The target was a transglutaminase-like domain-containing protein from Nitrososphaerota.

Target sequence: MNLTLYKQISRQYNDNEILTYVNHMIPHNVLLQFNRHSYQEDQSFRVIFQWFKNDFMKWMPKNLQCNICNIQMKLQYLPGKSWEVRAIEIYECMKCGSKYVFPRYGEIKKIADTRVGRCSEWSMLFGAILNSLSFPTRIVHDYLDHCWNETYIRSKWIHIDSTLEYPISFNHPHYYEQNWRKEYEHIIAFSSNSIEDVTRFYTEKWDTEVLMKRIKNKTDRKINMLSKLYLRL

Starting minibinder sequence: SEFEKLLAKLQSLQEEYLELVIVMEFGNESSPFAGFTPEQLEKMEDFLLDEGEKAEEEVRKYAKEHGIDVSF

Structure prediction before any mutation:
Amino acid sequence: MNLTLYKQISRQYNDNEILTYVNHMIPHNVLLQFNRHSYQEDQSFRVIFQWFKNDFMKWMPKNLQCNICNIQMKLQYLPGKSWEVRAIEIYECMKCGSKYVFPRYGEIKKIADTRVGRCSEWSMLFGAILNSLSFPTRIVHDYLDHCWNETYIRSKWIHIDSTLEYPISFNHPHYYEQNWRKEYEHIIAFSSNSIEDVTRFYTEKWDTEVLMKRIKNKTDRKINMLSKLYLRL
Amino acid sequence: SEFEKLLAKLQSLQEEYLELVIVMEFGNESSPFAGFTPEQLEKMEDFLLDEGEKAEEEVRKYAKEHGIDVSF
Repeated sequence: MNLTLYKQISRQYNDNEILTYVNHMIPHNVLLQFNRHSYQEDQSFRVIFQWFKNDFMKWMPKNLQCNICNIQMKLQYLPGKSWEVRAIEIYECMKCGSKYVFPRYGEIKKIADTRVGRCSEWSMLFGAILNSLSFPTRIVHDYLDHCWNETYIRSKWIHIDSTLEYPISFNHPHYYEQNWRKEYEHIIAFSSNSIEDVTRFYTEKWDTEVLMKRIKNKTDRKINMLSKLYLRL
Repeated sequence: SEFEKLLAKLQSLQEEYLELVIVMEFGNESSPFAGFTPEQLEKMEDFLLDEGEKAEEEVRKYAKEHGIDVSF
């Protein structure tokens, strides 16, 4: 459920040193273009999404290929012992012995230094970048297998996903259900002091399917208990 | 008092549930849950959810009967 991780990420979103660090990684020309469109959030976000996805970050594939032998590398998974490094993935080419190490960092500065990851690393870092630009932004976790962000604009939390191409990356909460055929039950947003069930904003089937599936659901009971304990973390 | 005993029982179950969640997330060799299989962890979670909910109901019932405000 990544409870401890997302608590610590939310704390990092309020850490001025971390926010300053990631803000300095934004190229000057990107900041100028972002500020030029400050009265049109969709155009401002277009600039930052395109830079982040196309120029800054690299996707970490699950089926990593050896650069020398062009065969799939063998994965060794080492479980993490804390939120700072959640796991270590070690890829080895069984032909030439080449190795690649992918630590699953929870420390935003280390994600920013490596610029490599999957949906979680992308979302954790992008949320920090937007917070550094004075857009309150939080982590959102789909209990099935995906995470993204929400940013607070004009009294509303708006869906954003830095892994997707613009314009889908901005305010397309129904994209996953329509295009990935997700059968949602629980989607949770994480702040420093609380968690929020945001499932109803991501499905058109809330009243007809989702609510009925959740009656006496174990995950619902877990979320209820954890929401009461979250502040104590 | 009886209320304090009920509340302490609830808080103890909640603390144990947090410990279990941390073990399930990252492991912990010093935890009483260290070395549990995934099946054993799931059964323990079911137990702690059940007992925690019962304990919470007991606290709420006692508080209602005695005019005590609770924030949960």

All structures and binding effects described here were computed, and none was measured.

Y17->L in the binder's first helix was a probable impairment to predicted binding. Y17 had rested against target M225 and L226, and with leucine the binder could not be placed reliably. A smaller, branched side chain may have covered this hydrophobic patch less well than a flat ring.

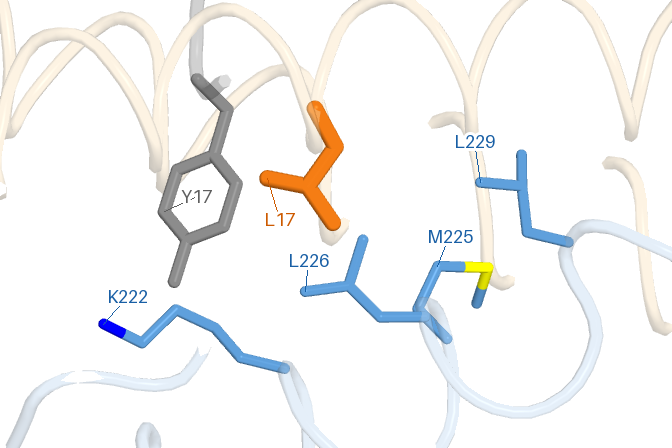
Y17->L with target K222, M225, L226 and L229, showing the old side chain in gray, the new one in orange and target residues in blue. Here and below, any dashes link polar atoms that lie close in one sampled model; the discussion ignores those that don't recur across predictions.

The predicted grip of the E45->I/L49->M candidate loosened sharply. In the binder's second helix, E45 had formed salt bridges with target K218 and K222, while L49 lay against both lysines and target R221. No dependable binding arrangement emerged. Lost charge pairing was a plausible cause, although the methionine may also have contributed.

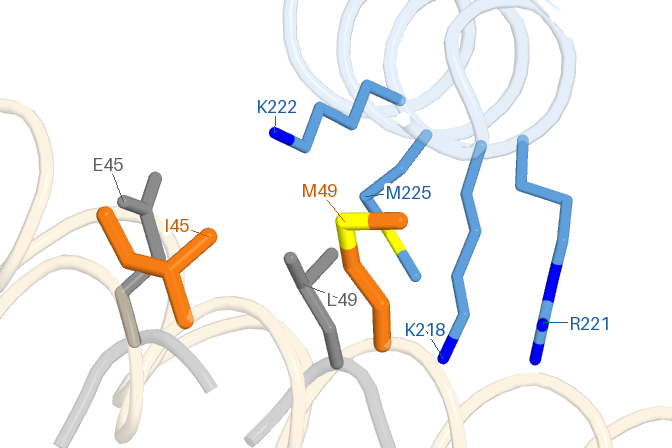
E45->I/L49->M with target K218, R221, K222 and M225.

Computed affinity after E15->S/E56->Q stood far below that of the parent sequence, still the starting design. Binder E15 had paired with target R232, and binder E56 with target K228. The edits removed a negative charge from each helix and left the binder's position uncertain, but their effects could not be separated.

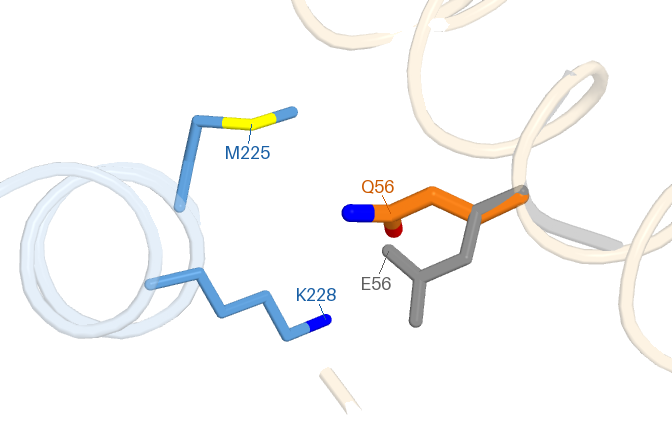
E56->Q with target M225 and K228, the candidate overlaid on the parent's pose.

In the E25->H candidate, the modeled interaction was weakened. At the end of the binder's first helix, E25 had hydrogen-bonded to the backbone of target L3, T4 and L5, and to the T4 side chain. Histidine gave no convincing complex, perhaps because its ring could not accept several hydrogen bonds as a carboxylate can.

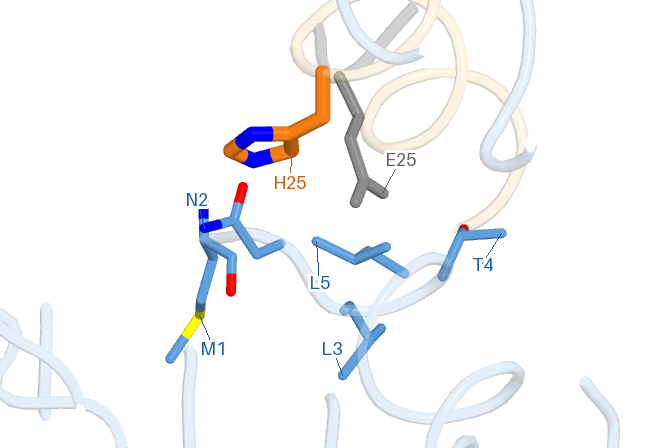
E25->H with target M1, N2, L3, T4 and L5, the candidate overlaid on the parent's pose.

When E25->D/F26->Y was modeled, the complex was stabilized, and this candidate became the parent sequence. The shorter D25 kept the hydrogen bonds to target L3 and T4, lost the one to L5 and added a backbone hydrogen bond with N2. In the adjoining binder loop, Y26 retained phenylalanine's contacts with target T4, S82 and W83 and exchanged K81 for L5 and Q8.

Binder Q14, Y17 and L18 also gained contacts with target M225, K222 and L226, respectively, while binder E42 lost its salt bridge to target K218. Together, the edits seemed to seat the first helix better while preserving the acid and the aromatic ring.

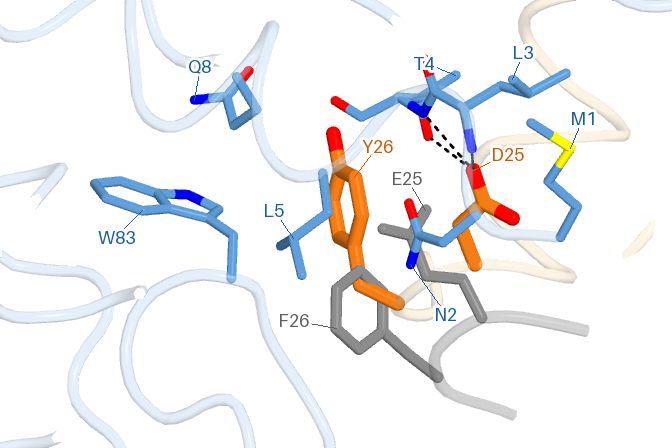
E25->D/F26->Y with target M1, N2, L3, T4, L5, Q8 and W83.

Q11->F was predicted to be a severe impairment. In the binder's first helix, Q11 had made no lasting contact, whereas phenylalanine lay against target R232. The binder shifted and regained the salt bridge from its E15 to R232, but its L18 left target L226, its V21 left target T4, and its D25 lost the backbone bond with target N2. The new contacts apparently cost more than they supplied.

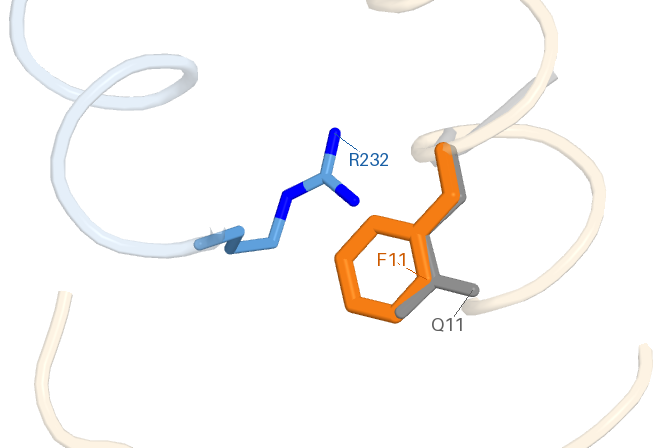
Q11->F with target R232, the parent binder overlaid on the new pose.

The modeled grip of the E42->R/E45->L candidate slackened greatly, with no trustworthy placement on the target. Binder E42 had only grazed target K218, but binder E45 had bridged target K218 and K222. Removing that acid and adding a positive charge nearby probably made the second helix a poor match for these lysines.

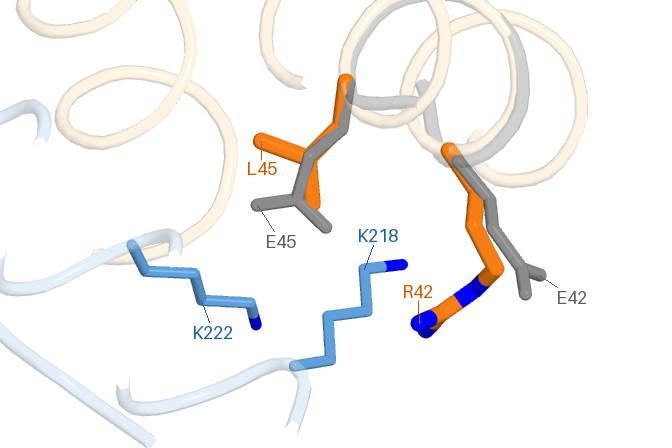
E42->R/E45->L with target K218 and K222, the candidate overlaid on the parent's pose.

Expected affinity after Y26->T fell below that of the parent sequence. The binder's tyrosine had touched target T4, L5, Q8, S82 and W83, whereas threonine held no steady contact. Binder V21 also traded target T4 for L226. Threonine was presumably too short to span the surface the ring had covered.

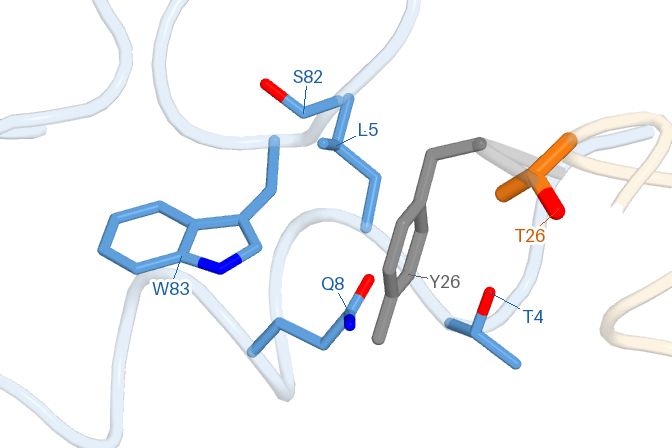
Y26->T with target T4, L5, Q8, S82 and W83.

In the Y17->D/E56->Y candidate, the predicted interaction was greatly weakened and the binding geometry became uncertain. Binder Y17 had covered target K222, M225 and L226, and binder E56 had made a hydrogen bond to target N224 and a salt bridge to K228. A short acid on a largely hydrophobic patch, the loss of that salt bridge, or both could have been responsible.

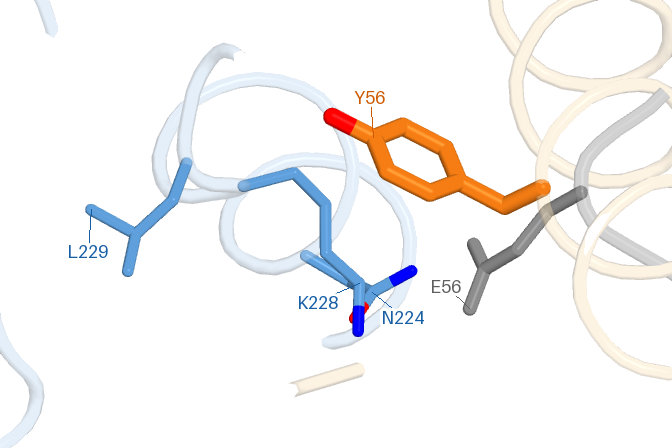
E56->Y with target N224, K228 and L229, the candidate overlaid on the parent's pose.

When Q11->W/D46->Q was modeled, the complex was strongly destabilized and had no reliable structure. Binder D46 had paired with target K218, a salt bridge that neutral glutamine could not make. Tryptophan replaced a binder residue with no steady contact and may have disturbed the fit, as phenylalanine there appeared to do.

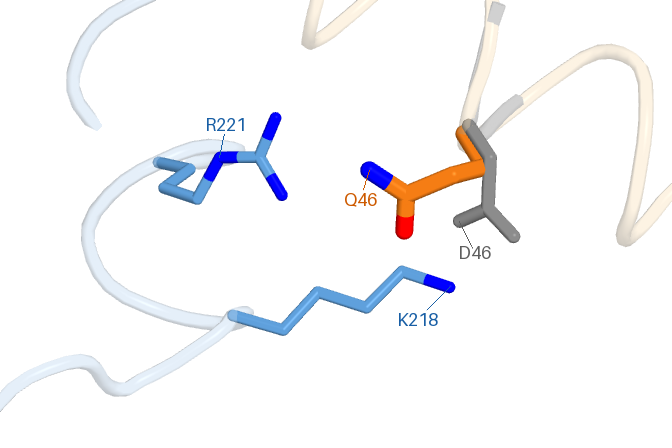
D46->Q with target K218 and R221, the candidate overlaid on the parent's pose.

D25->R/D50->F came out as a large impairment to computed binding. Binder residue 25 abandoned its hydrogen bonds to target N2, L3 and T4 for a salt bridge with target E185. Binder D50 had paired with target R221, but phenylalanine merely brushed target M225. The binder moved onto target Y143 and H186, losing packing against T4 and M225. The new salt bridge seemed a poor substitute for the original anchors.

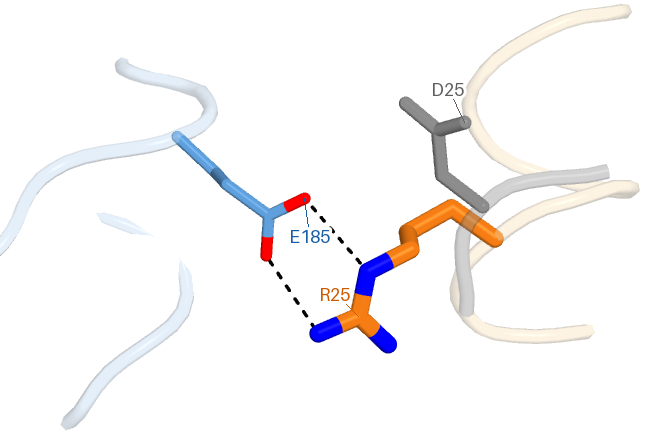
D25->R with target E185, the parent binder overlaid on the new pose.

The predicted grip of the E45->K candidate was far looser, and no credible docked position remained. This edit put a positive charge where the binder's glutamate had paired with target K218 and K222, probably turning attraction into repulsion. As a lone edit, it supported the inference that losing E45 had also hurt the candidates with isoleucine or leucine there.

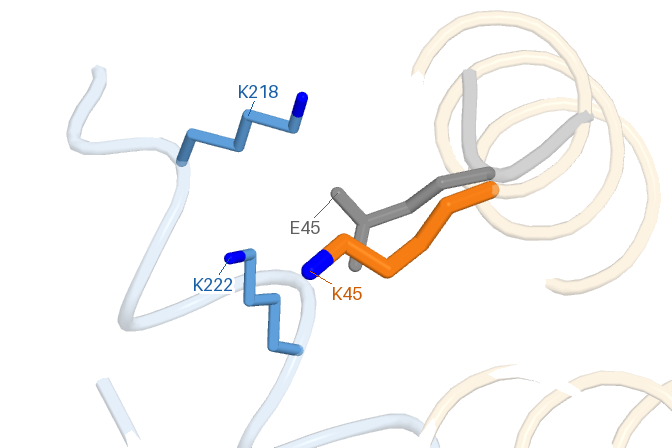
E45->K with target K218 and K222, the candidate overlaid on the parent's pose.

Computed affinity after Y17->H/L18->Y stood above that of the parent sequence, and both edits were carried forward. Binder H17 kept tyrosine's contacts with target K222, M225 and L226, consistent with a flat ring suiting this position. Binder L18 had touched only target L226, while Y18 also reached target T4, K7 and L229 and hydrogen-bonded to K7. Binder V21 gained contact with target L226 as well. Tyrosine's reach across both ends of the target chain offered a likely explanation, though neither edit was tested alone.

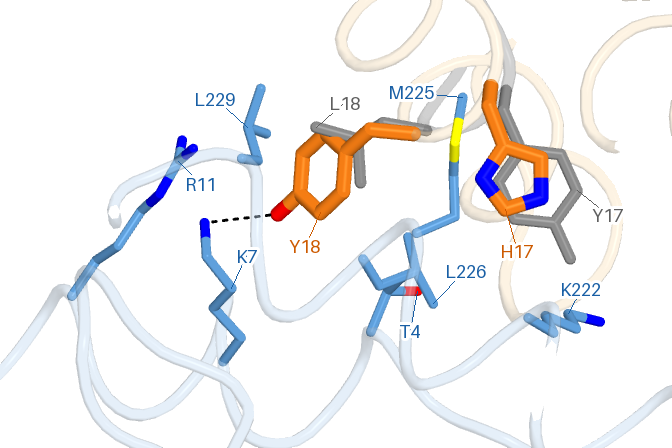
Y17->H/L18->Y with target T4, K7, R11, K222, M225, L226 and L229.

In the I22->S candidate, the modeled interaction was strengthened, and the edit was kept. In the binder's first helix, I22 had pressed against target T4, which serine scarcely reached. Binder Y18 gained contact with target I195 and binder Y26 gained a hydrogen bond to target Q8, while binder V21 lost target L226. Serine's own contacts did not explain the gain, but its smaller size may have let its neighbors settle.

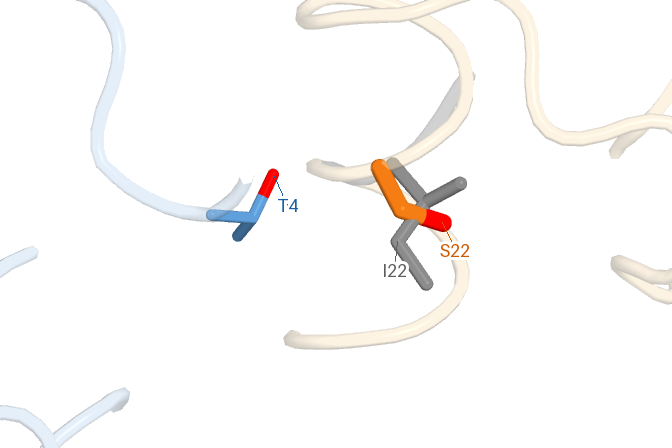
I22->S with target T4.

When E15->V/F72->Y was modeled, the complex was severely destabilized and the binder's placement became unreliable. Binder E15 had no steady partner in this parent, and the binder's terminal F72 had rested on target L231. Valine's low helix propensity or a hydroxyl beside that leucine might have mattered, but the contacts did not settle the cause.

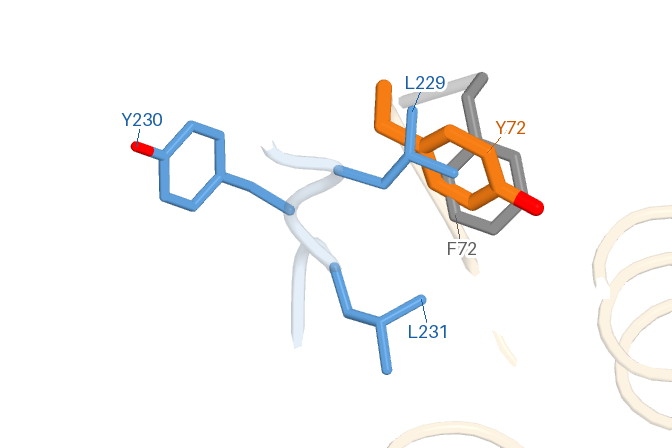
F72->Y with target L229, Y230 and L231, the candidate overlaid on the parent's pose.

The best design overall carried Y17->H/L18->Y/I22->S/E25->D/F26->Y and was predicted to bind far better than the starting design.

Final sequence: SEFEKLLAKLQSLQEEHYELVSVMDYGNESSPFAGFTPEQLEKMEDFLLDEGEKAEEEVRKYAKEHGIDVSF

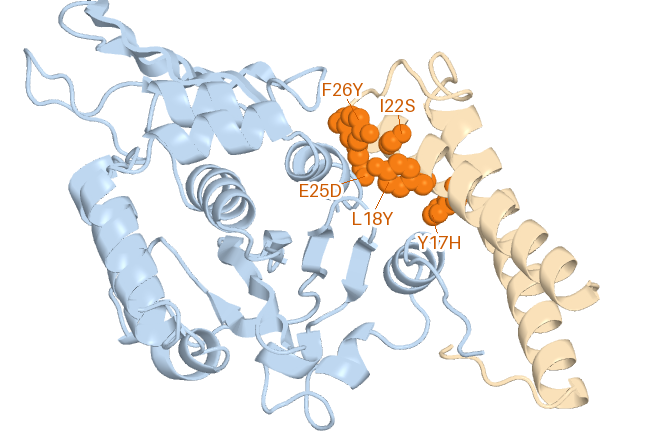
The whole final complex, with the target in pale blue, the binder in pale orange and side chains that differ from the start as orange spheres.

At the target's N-terminus, the predictions favored an acid at binder position 25 to hydrogen-bond with target N2, L3 and T4, an aromatic ring at binder 26 against target T4, L5, Q8 and W83, and a small serine over isoleucine at binder 22. Along the binder's first helix, they favored a flat ring at 17 over target M225 and L226, and a tyrosine at 18 linking target T4 and K7 to I195 and L226.

On the binder's second helix, they favored keeping the acids E45, D46 and D50 opposite target K218, R221 and K222, with the clearest evidence for E45. Binder L49, E56 and F72 also carried contacts but were only edited alongside other residues, and binder E53, paired with target R221, went untested. The predictions disfavored stripping or reversing this helix's negative charge, replacing the binder's acid at 25 with histidine or arginine, removing its rings at 17 or 26, and adding a bulky aromatic at its position 11.